The target is a bacterial ParE-like toxin domain-containing protein.

Target sequence: MKSETTEKFRLLFAAAPKDCQIRIRGAYRLWKKNPLHPSLRFKKVHPCLPIYSARVDLDWRAVGILEESTLIWFWVGPHQQYEALLKLLLNR

Starting minibinder sequence: QDEEEREELFRAFQRRFRRLARRYSGFSSRGRSRGHSHRSRRRASLLSRFFILARRVIEEVDPEMAREFLEILLDMFEVMLRRIAQ

Here is the predicted structure of the unmutated complex.
Amino acid sequence: MKSETTEKFRLLFAAAPKDCQIRIRGAYRLWKKNPLHPSLRFKKVHPCLPIYSARVDLDWRAVGILEESTLIWFWVGPHQQYEALLKLLLNR
Amino acid sequence: QDEEEREELFRAFQRRFRRLARRYSGFSSRGRSRGHSHRSRRRASLLSRFFILARRVIEEVDPEMAREFLEILLDMFEVMLRRIAQ
Repeated sequence: MKSETTEKFRLLFAAAPKDCQIRIRGAYRLWKKNPLHPSLRFKKVHPCLPIYSARVDLDWRAVGILEESTLIWFWVGPHQQYEALLKLLLNR
Repeated sequence: QDEEEREELFRAFQRRFRRLARRYSGFSSRGRSRGHSHRSRRRASLLSRFFILARRVIEEVDPEMAREFLEILLDMFEVMLRRIAQ
């Protein structure tokens, strides 16, 4: 599966703590090798929109949108903000 | 004060939202009538959905987070518009 990042994703990555940046890079490499790896919990998170999430670590998540066969990563951040984003997207 | 910040955020969102909608309007492509009709309906639905989501962000999300979420919505909107244009 191909992947790209948005400018927003790259800004969020750069603003993340250094140890988080290392784990985000690690999760990204793992995802490119095996997106089905259990530690990633890679899954579609919206019933209609092609929005996917992956687990970076206990406290951090990444979110992307699938365009054809390319996953475009547009957000990465703390789990609490991820939950707030999903709540809005799922109309909950 | 929060009201003014929310209004500013919404106006900034609207400017970028309209710019993206114009960029992917399909005017420069010589569309086909049958395919064009389906694209138009999907596009209209997408515009409405994202506008509603943005209104909810403005009203329901803390202003500090709202700016980030609106930028997220704009990124998602652009990706979805490109899919329809293809």

All structures and binding outcomes described here are computed predictions, not measurements.

## Round 1: positions 72 and 80

The binder's third helix receives histidine in place of Ile72, which packs against the target's Phe74, Trp75 and Leu85, and leucine in place of Met80, which meets the target's Pro50 and Ile65. The result is a predicted loss against the starting design, which remains the reference, the best design so far. No reliable binding pose emerges. A polar imidazole may suit this hydrophobic patch poorly, though leucine could share the blame.

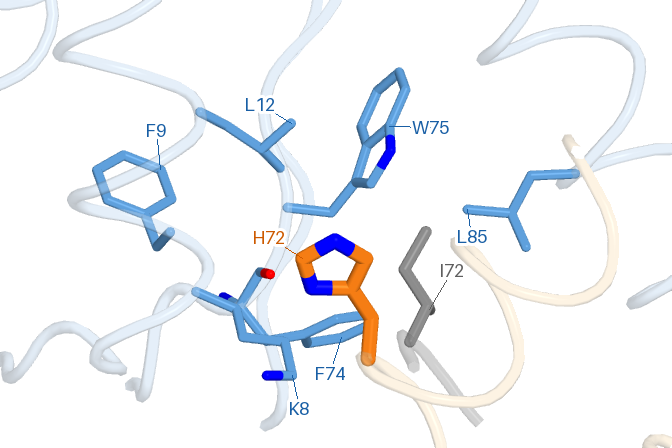
Histidine in place of Ile72 near the target's Phe74, Trp75 and Leu85, with the old side chain gray, the new one orange and target residues blue. Here and below, any dashes link polar atoms that lie close in one sampled model; the text counts only contacts that most of the models share.

## Round 2: positions 80 and 86

Tyrosine in place of Met80 revisits the contact with the target's Pro50 and Ile65, alongside asparagine in place of Gln86, a loop residue grazing the target's Glu67 and Glu68. The variant is predicted to bind more weakly. Its placement is uncertain, perhaps because a rigid ring cannot adapt as methionine does.

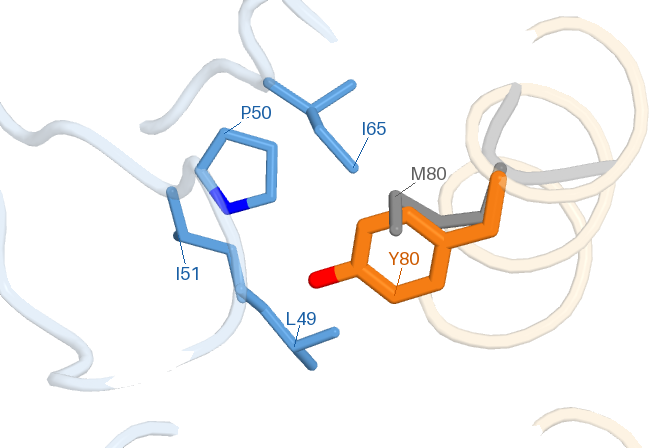
Tyrosine in place of Met80, overlaid on the reference pose near the target's Leu49, Pro50, Ile51 and Ile65.

## Round 3: positions 53, 61 and 73

This round puts lysine in place of Leu53, alanine in place of Val61 and histidine in place of Leu73. Leu53, in the second helix, rests on the target's Leu89, which Leu73 only brushes, while Val61 meets the target's Leu88. A predicted loss follows. The complex cannot be modelled with confidence, plausibly because all three substitutions withdraw hydrophobic surface from these target leucines.

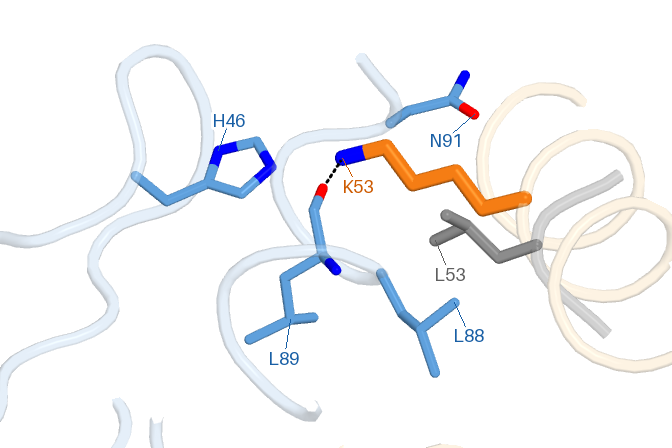
Lysine in place of Leu53 near the target's Leu88, Leu89 and Asn91.

## Round 4: positions 72, 75 and 79

The third helix takes threonine in place of Ile72, leucine in place of Asp75 and isoleucine in place of Val79. On the target, these residues respectively touch Phe74, Trp75 and Leu85; Thr6; and Ile65, Glu67 and Ile72. Together the substitutions bring a predicted gain, and the variant becomes the reference.

Thr72 keeps the target's Phe74 and Leu85, Leu75 spans its Thr6, Lys8 and Phe74, and Ile79 lies on its Ile65 and Ile72. The binder's Arg56 also gains the target's Leu88. Exchanging a carboxylate for hydrocarbon beside the target's Phe74 may help, although no substitution is tested alone.

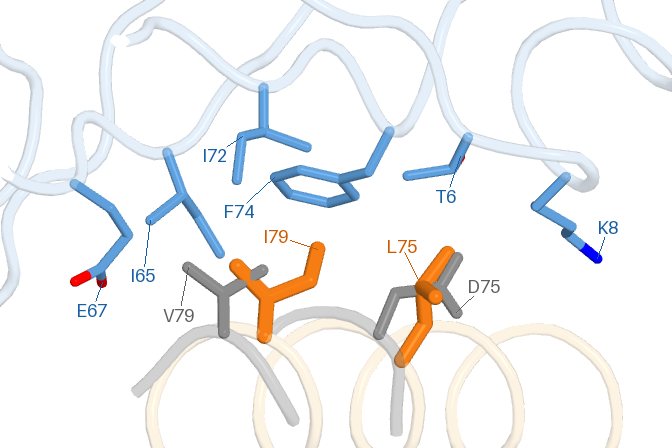
Isoleucine in place of Val79 and leucine in place of Asp75, near the target's Thr6, Lys8, Ile65, Ile72 and Phe74.

## Round 5: positions 43 and 83

Isoleucine in place of Arg43, which has no steady target contact, accompanies serine in place of Arg83, which lies against the target's Glu67. The predicted gain is large, and both substitutions enter the reference. Ile43 makes no lasting contact either, Ser83 still meets the target's Glu67, and the binder's Glu71 loses its salt bridge to the target's Lys8. These contacts do not explain the improvement.

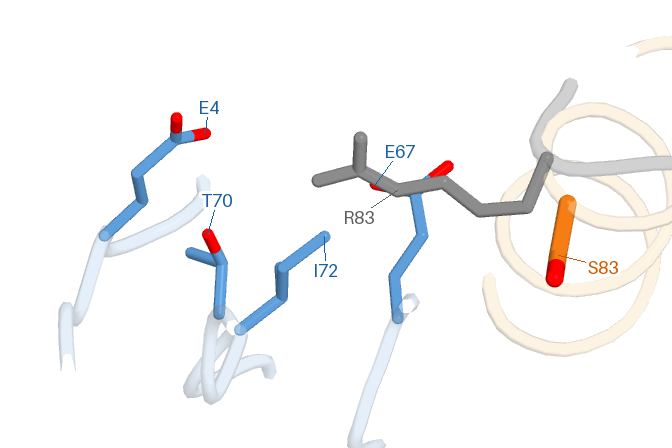
Serine in place of Arg83 near the target's Glu67 and Ile72.

## Round 6: positions 72 and 75

Next come proline in place of Thr72, which rests on the target's Phe74, and valine in place of Leu75, which covers the target's Thr6, Lys8 and Phe74. The variant is predicted to bind much more weakly. Pro72 shifts to the target's Lys8 and Trp75, and Val75 retains only Thr6, so both leave Phe74. Proline cannot donate a backbone hydrogen bond and may distort the helix.

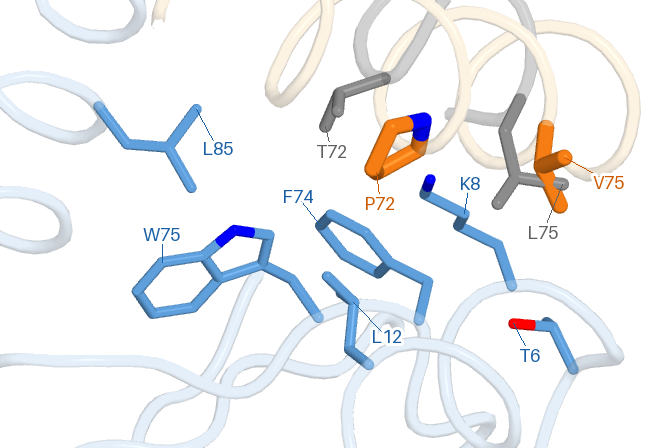
Proline in place of Thr72 and valine in place of Leu75, near the target's Thr6, Lys8, Phe74 and Trp75.

## Round 7: positions 79, 82 and 83

The substitutions are alanine in place of Ile79, tyrosine in place of Arg82 and alanine in place of Ser83. Ile79 packs against the target's Ile65, Ile72 and Phe74, Arg82 skims its Glu67 and Ile72, and Ser83 meets its Glu67. A large predicted loss results. No dependable pose is found, possibly because alanine at 79 is too small to cover the hydrophobic strands.

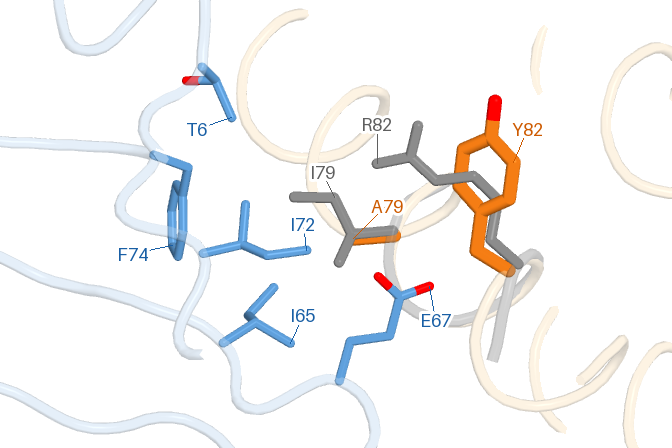
Alanine in place of Ile79 and tyrosine in place of Arg82, overlaid on the reference pose near the target's Ile65, Glu67, Ile72 and Phe74.

## Round 8: positions 68 and 82

Lysine in place of Glu68 is paired with glycine in place of Arg82. Both original residues touch the target lightly, the first at Lys8 and the second at Glu67 and Ile72. Binding is predicted to weaken. Lys68 finds no steady partner, and Gly82 only grazes the target's Glu67. Each substitution removes a charge complementary to the nearby target residue, and glycine may also loosen the helix.

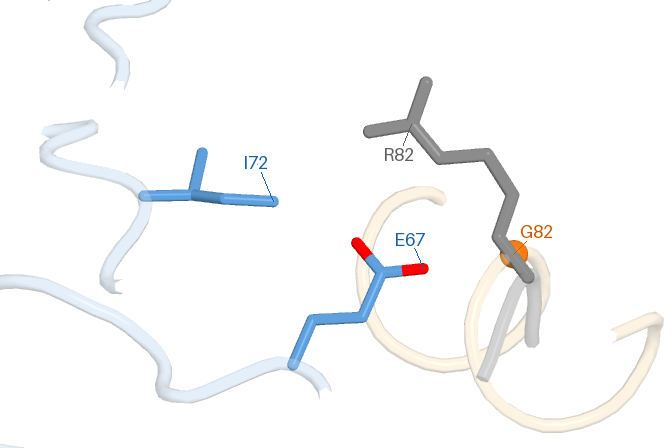
Glycine in place of Arg82 near the target's Glu67 and Ile72.

## Round 9: positions 57, 75 and 82

Here the binder carries leucine in place of Val57, phenylalanine in place of Leu75 and threonine in place of Arg82. On the target, Val57 contacts Leu88, Leu75 covers Thr6, Lys8 and Phe74, and Arg82 brushes Glu67 and Ile72. The combination gives a large predicted loss. The pose is unresolved, so crowding by the larger side chains at 57 and 75 is only a conjecture.

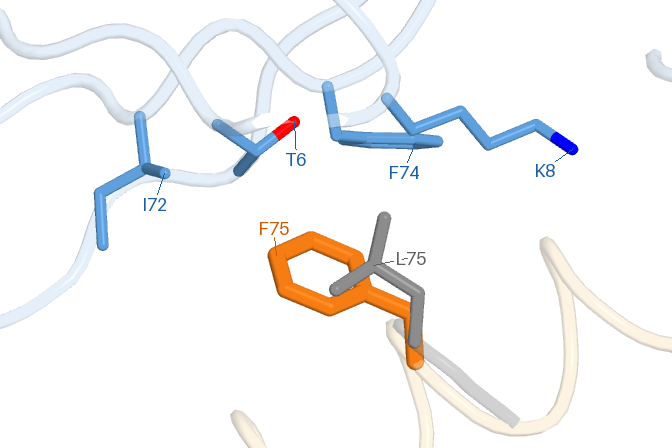
Phenylalanine in place of Leu75 near the target's Thr6, Lys8 and Phe74.

## Round 10: positions 69, 75 and 83

Lysine in place of Phe69 alters a contact with the target's Ala84. With it come tyrosine in place of Leu75, over the target's Thr6, Lys8 and Phe74, and glycine in place of Ser83, beside its Glu67. Much weaker binding is predicted.

Lys69 has no stable contact, and Tyr75 keeps only the target's Lys8. Gly83 forms a backbone hydrogen bond with the target's Glu67, and the binder's Glu68 gains a salt bridge to Lys8, but these additions apparently cannot offset the lost hydrophobic packing.

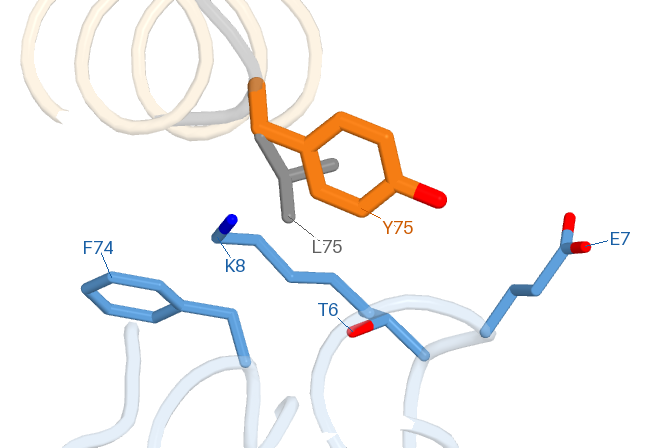
Tyrosine in place of Leu75 near the target's Thr6, Lys8 and Phe74.

## Round 11: positions 49, 75 and 83

Glutamine in place of Arg49, which lies on the target's Leu49, joins two reversions. These are aspartate in place of Leu75, at the target's Thr6, Lys8 and Phe74, and arginine in place of Ser83, at its Glu67. The predicted loss is large.

Gln49 loses steady contact, Asp75 trades its packing for a hydrogen bond to the target's Thr6, and Arg83 still meets Glu67. The polar bond seems a poor exchange for nonpolar coverage, although the other substitutions may contribute.

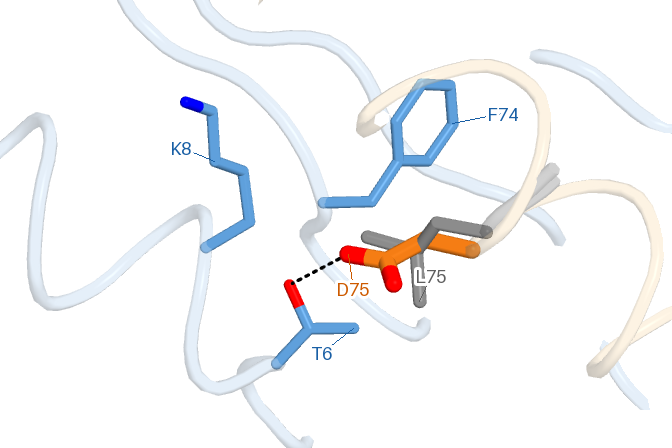
Aspartate in place of Leu75 near the target's Thr6, Lys8 and Phe74.

## Round 12: positions 49 and 60

The second helix receives histidine in place of Arg49, a partner of the target's Leu49, and threonine in place of Glu60, which has no steady partner. Predicted binding is essentially unchanged, and the reference stands. His49 grazes the target's His46 and Leu49, and Thr60 its Leu88, suggesting that both positions are peripheral.

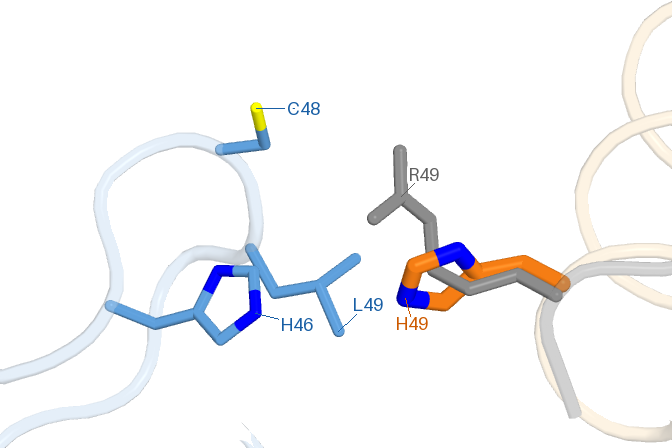
Histidine in place of Arg49 near the target's His46, Cys48 and Leu49.

## Round 13: positions 68 and 75

This variant has leucine in place of Glu68, which brushes the target's Lys8, and arginine in place of Leu75, which packs on that lysine and the target's Thr6 and Phe74. It is predicted to bind far more weakly. No credible pose remains. Removing a negative charge and adding a positive one beside the target's Lys8 probably creates repulsion.

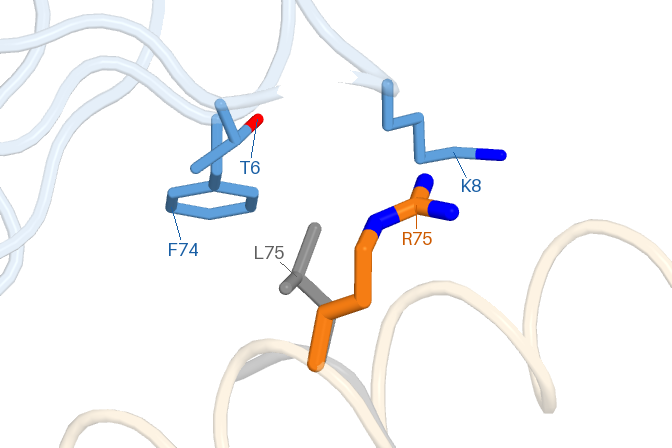
Arginine in place of Leu75, overlaid on the reference pose near the target's Thr6, Lys8 and Phe74.

## Round 14: positions 53 and 76

Glutamate in place of Leu53, a contact of the target's Leu89, accompanies arginine in place of Met76, which nestles among the target's Ile51, Ile65, Phe74 and Leu89. The pair produces a large predicted loss. The binder cannot be placed reliably, consistent with the cost of burying charges against hydrophobic side chains.

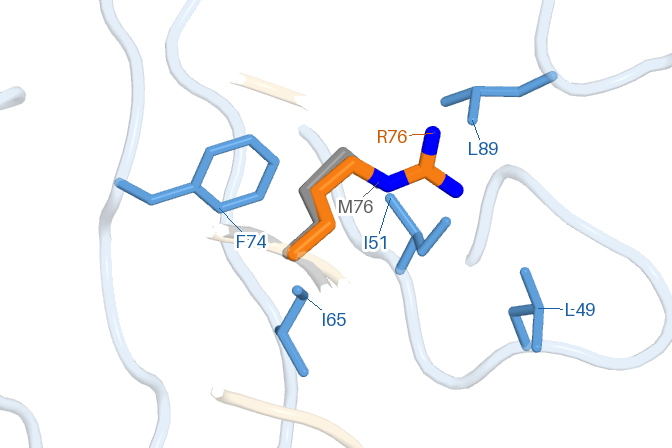
Arginine in place of Met76, overlaid on the reference pose near the target's Ile51, Ile65, Phe74 and Leu89.

## Round 15: positions 52, 69 and 75

The binder takes arginine in place of Ile52, methionine in place of Phe69 and valine in place of Leu75. Ile52 has no steady target contact, Phe69 meets the target's Ala84, and Leu75 covers its Thr6, Lys8 and Phe74. This variant is predicted to bind more tightly and becomes the reference.

Arg52 makes no lasting contact, Met69 reaches the target's Ala84 and Leu88, and Val75 holds its Thr6 and Lys8. Elsewhere, the binder's Leu53 gains the target's Leu88, Arg56 hydrogen-bonds to the backbone of its Arg92, and Glu68 forms a salt bridge with its Lys8. Flexible methionine may let the binder settle against the target's helix. Valine's presence here also points to proline as the likelier problem in round 6.

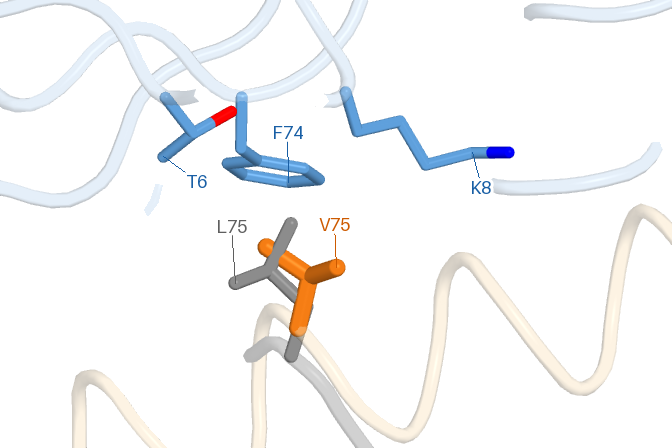
Valine in place of Leu75 near the target's Thr6, Lys8 and Phe74.

## Round 16: positions 76, 80 and 86

This round combines tyrosine in place of Met76, serine in place of Met80 and isoleucine in place of Gln86. Both methionines touch the target's Ile51 and Ile65, with Met76 also reaching its Phe74 and Leu89, and Met80 its Leu49. Gln86 skims the target's Glu67 and Glu68. A large predicted loss ensues. The pose is uncertain, but tyrosine may overfill one site while serine leaves the other uncovered.

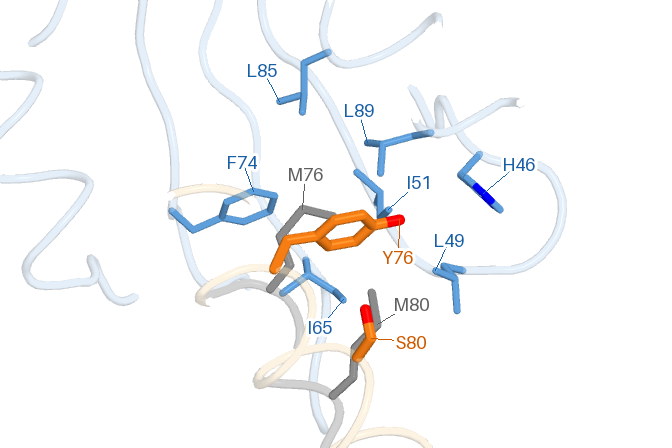
Tyrosine in place of Met76 and serine in place of Met80, near the target's Leu49, Ile51, Ile65, Phe74 and Leu89.

## Round 17: positions 53, 56 and 80

The substitutions are histidine in place of Leu53, lysine in place of Arg56 and glycine in place of Met80. Leu53 packs on the target's Leu88 and Leu89, and Met80 on its Leu49, Ile51 and Ile65. Arg56 hydrogen-bonds to the target's Asn91 and the backbone of its Leu88 and Arg92. Predicted binding falls sharply. No trustworthy pose is obtained. Lysine probably cannot reproduce arginine's hydrogen-bond network, and the other substitutions sacrifice hydrophobic packing.

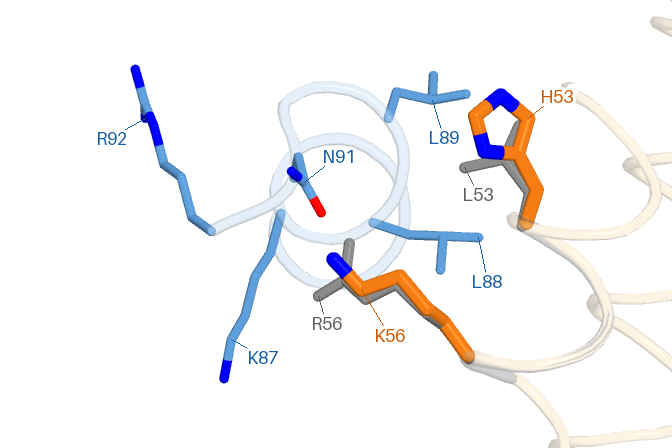
Lysine in place of Arg56 and histidine in place of Leu53, overlaid on the reference pose near the target's Leu88, Leu89, Asn91 and Arg92.

## What the predictions favor

The best design is that of round 15, which carries forward Ile43, Arg52, Met69, Thr72, Val75, Ile79 and Ser83. It is predicted to bind much more tightly than the starting design, with a confidently modelled interface.

Final sequence: QDEEEREELFRAFQRRFRRLARRYSGFSSRGRSRGHSHRSRRIASLLSRFFRLARRVIEEVDPEMAREMLETLLVMFEIMLRSIAQ

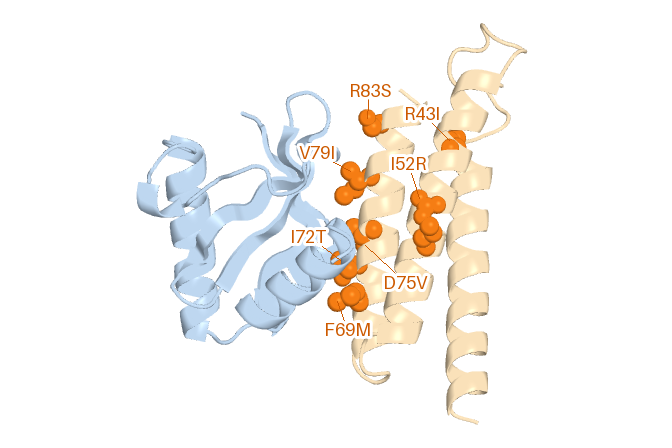
The final complex, with the target pale blue, the binder pale orange and side chains that differ from the start shown as orange spheres.

Because substitutions come in groups, preferences at single positions are inferences. The predictions favor a hydrophobic center, with the binder's Met76, Ile79 and Met80 covering the target's Ile51, Ile65, Ile72 and Phe74. Compact side chains suit the neighboring sites, threonine at 72 and leucine or valine at 75. The target's helix around Leu88 and Leu89 is best met by nonpolar residues at binder positions 53, 57, 69 and 73.

Polar contacts belong at the rim, where the binder's Arg56 engages the end of the target chain, Glu68 pairs with the target's Lys8, and Arg82 and Ser83 meet its Glu67. The predictions disfavor charges at binder positions 53, 69, 75 and 76, aromatic rings at 75, 76 and 80, very small residues at 79 and 80, and proline within the third helix.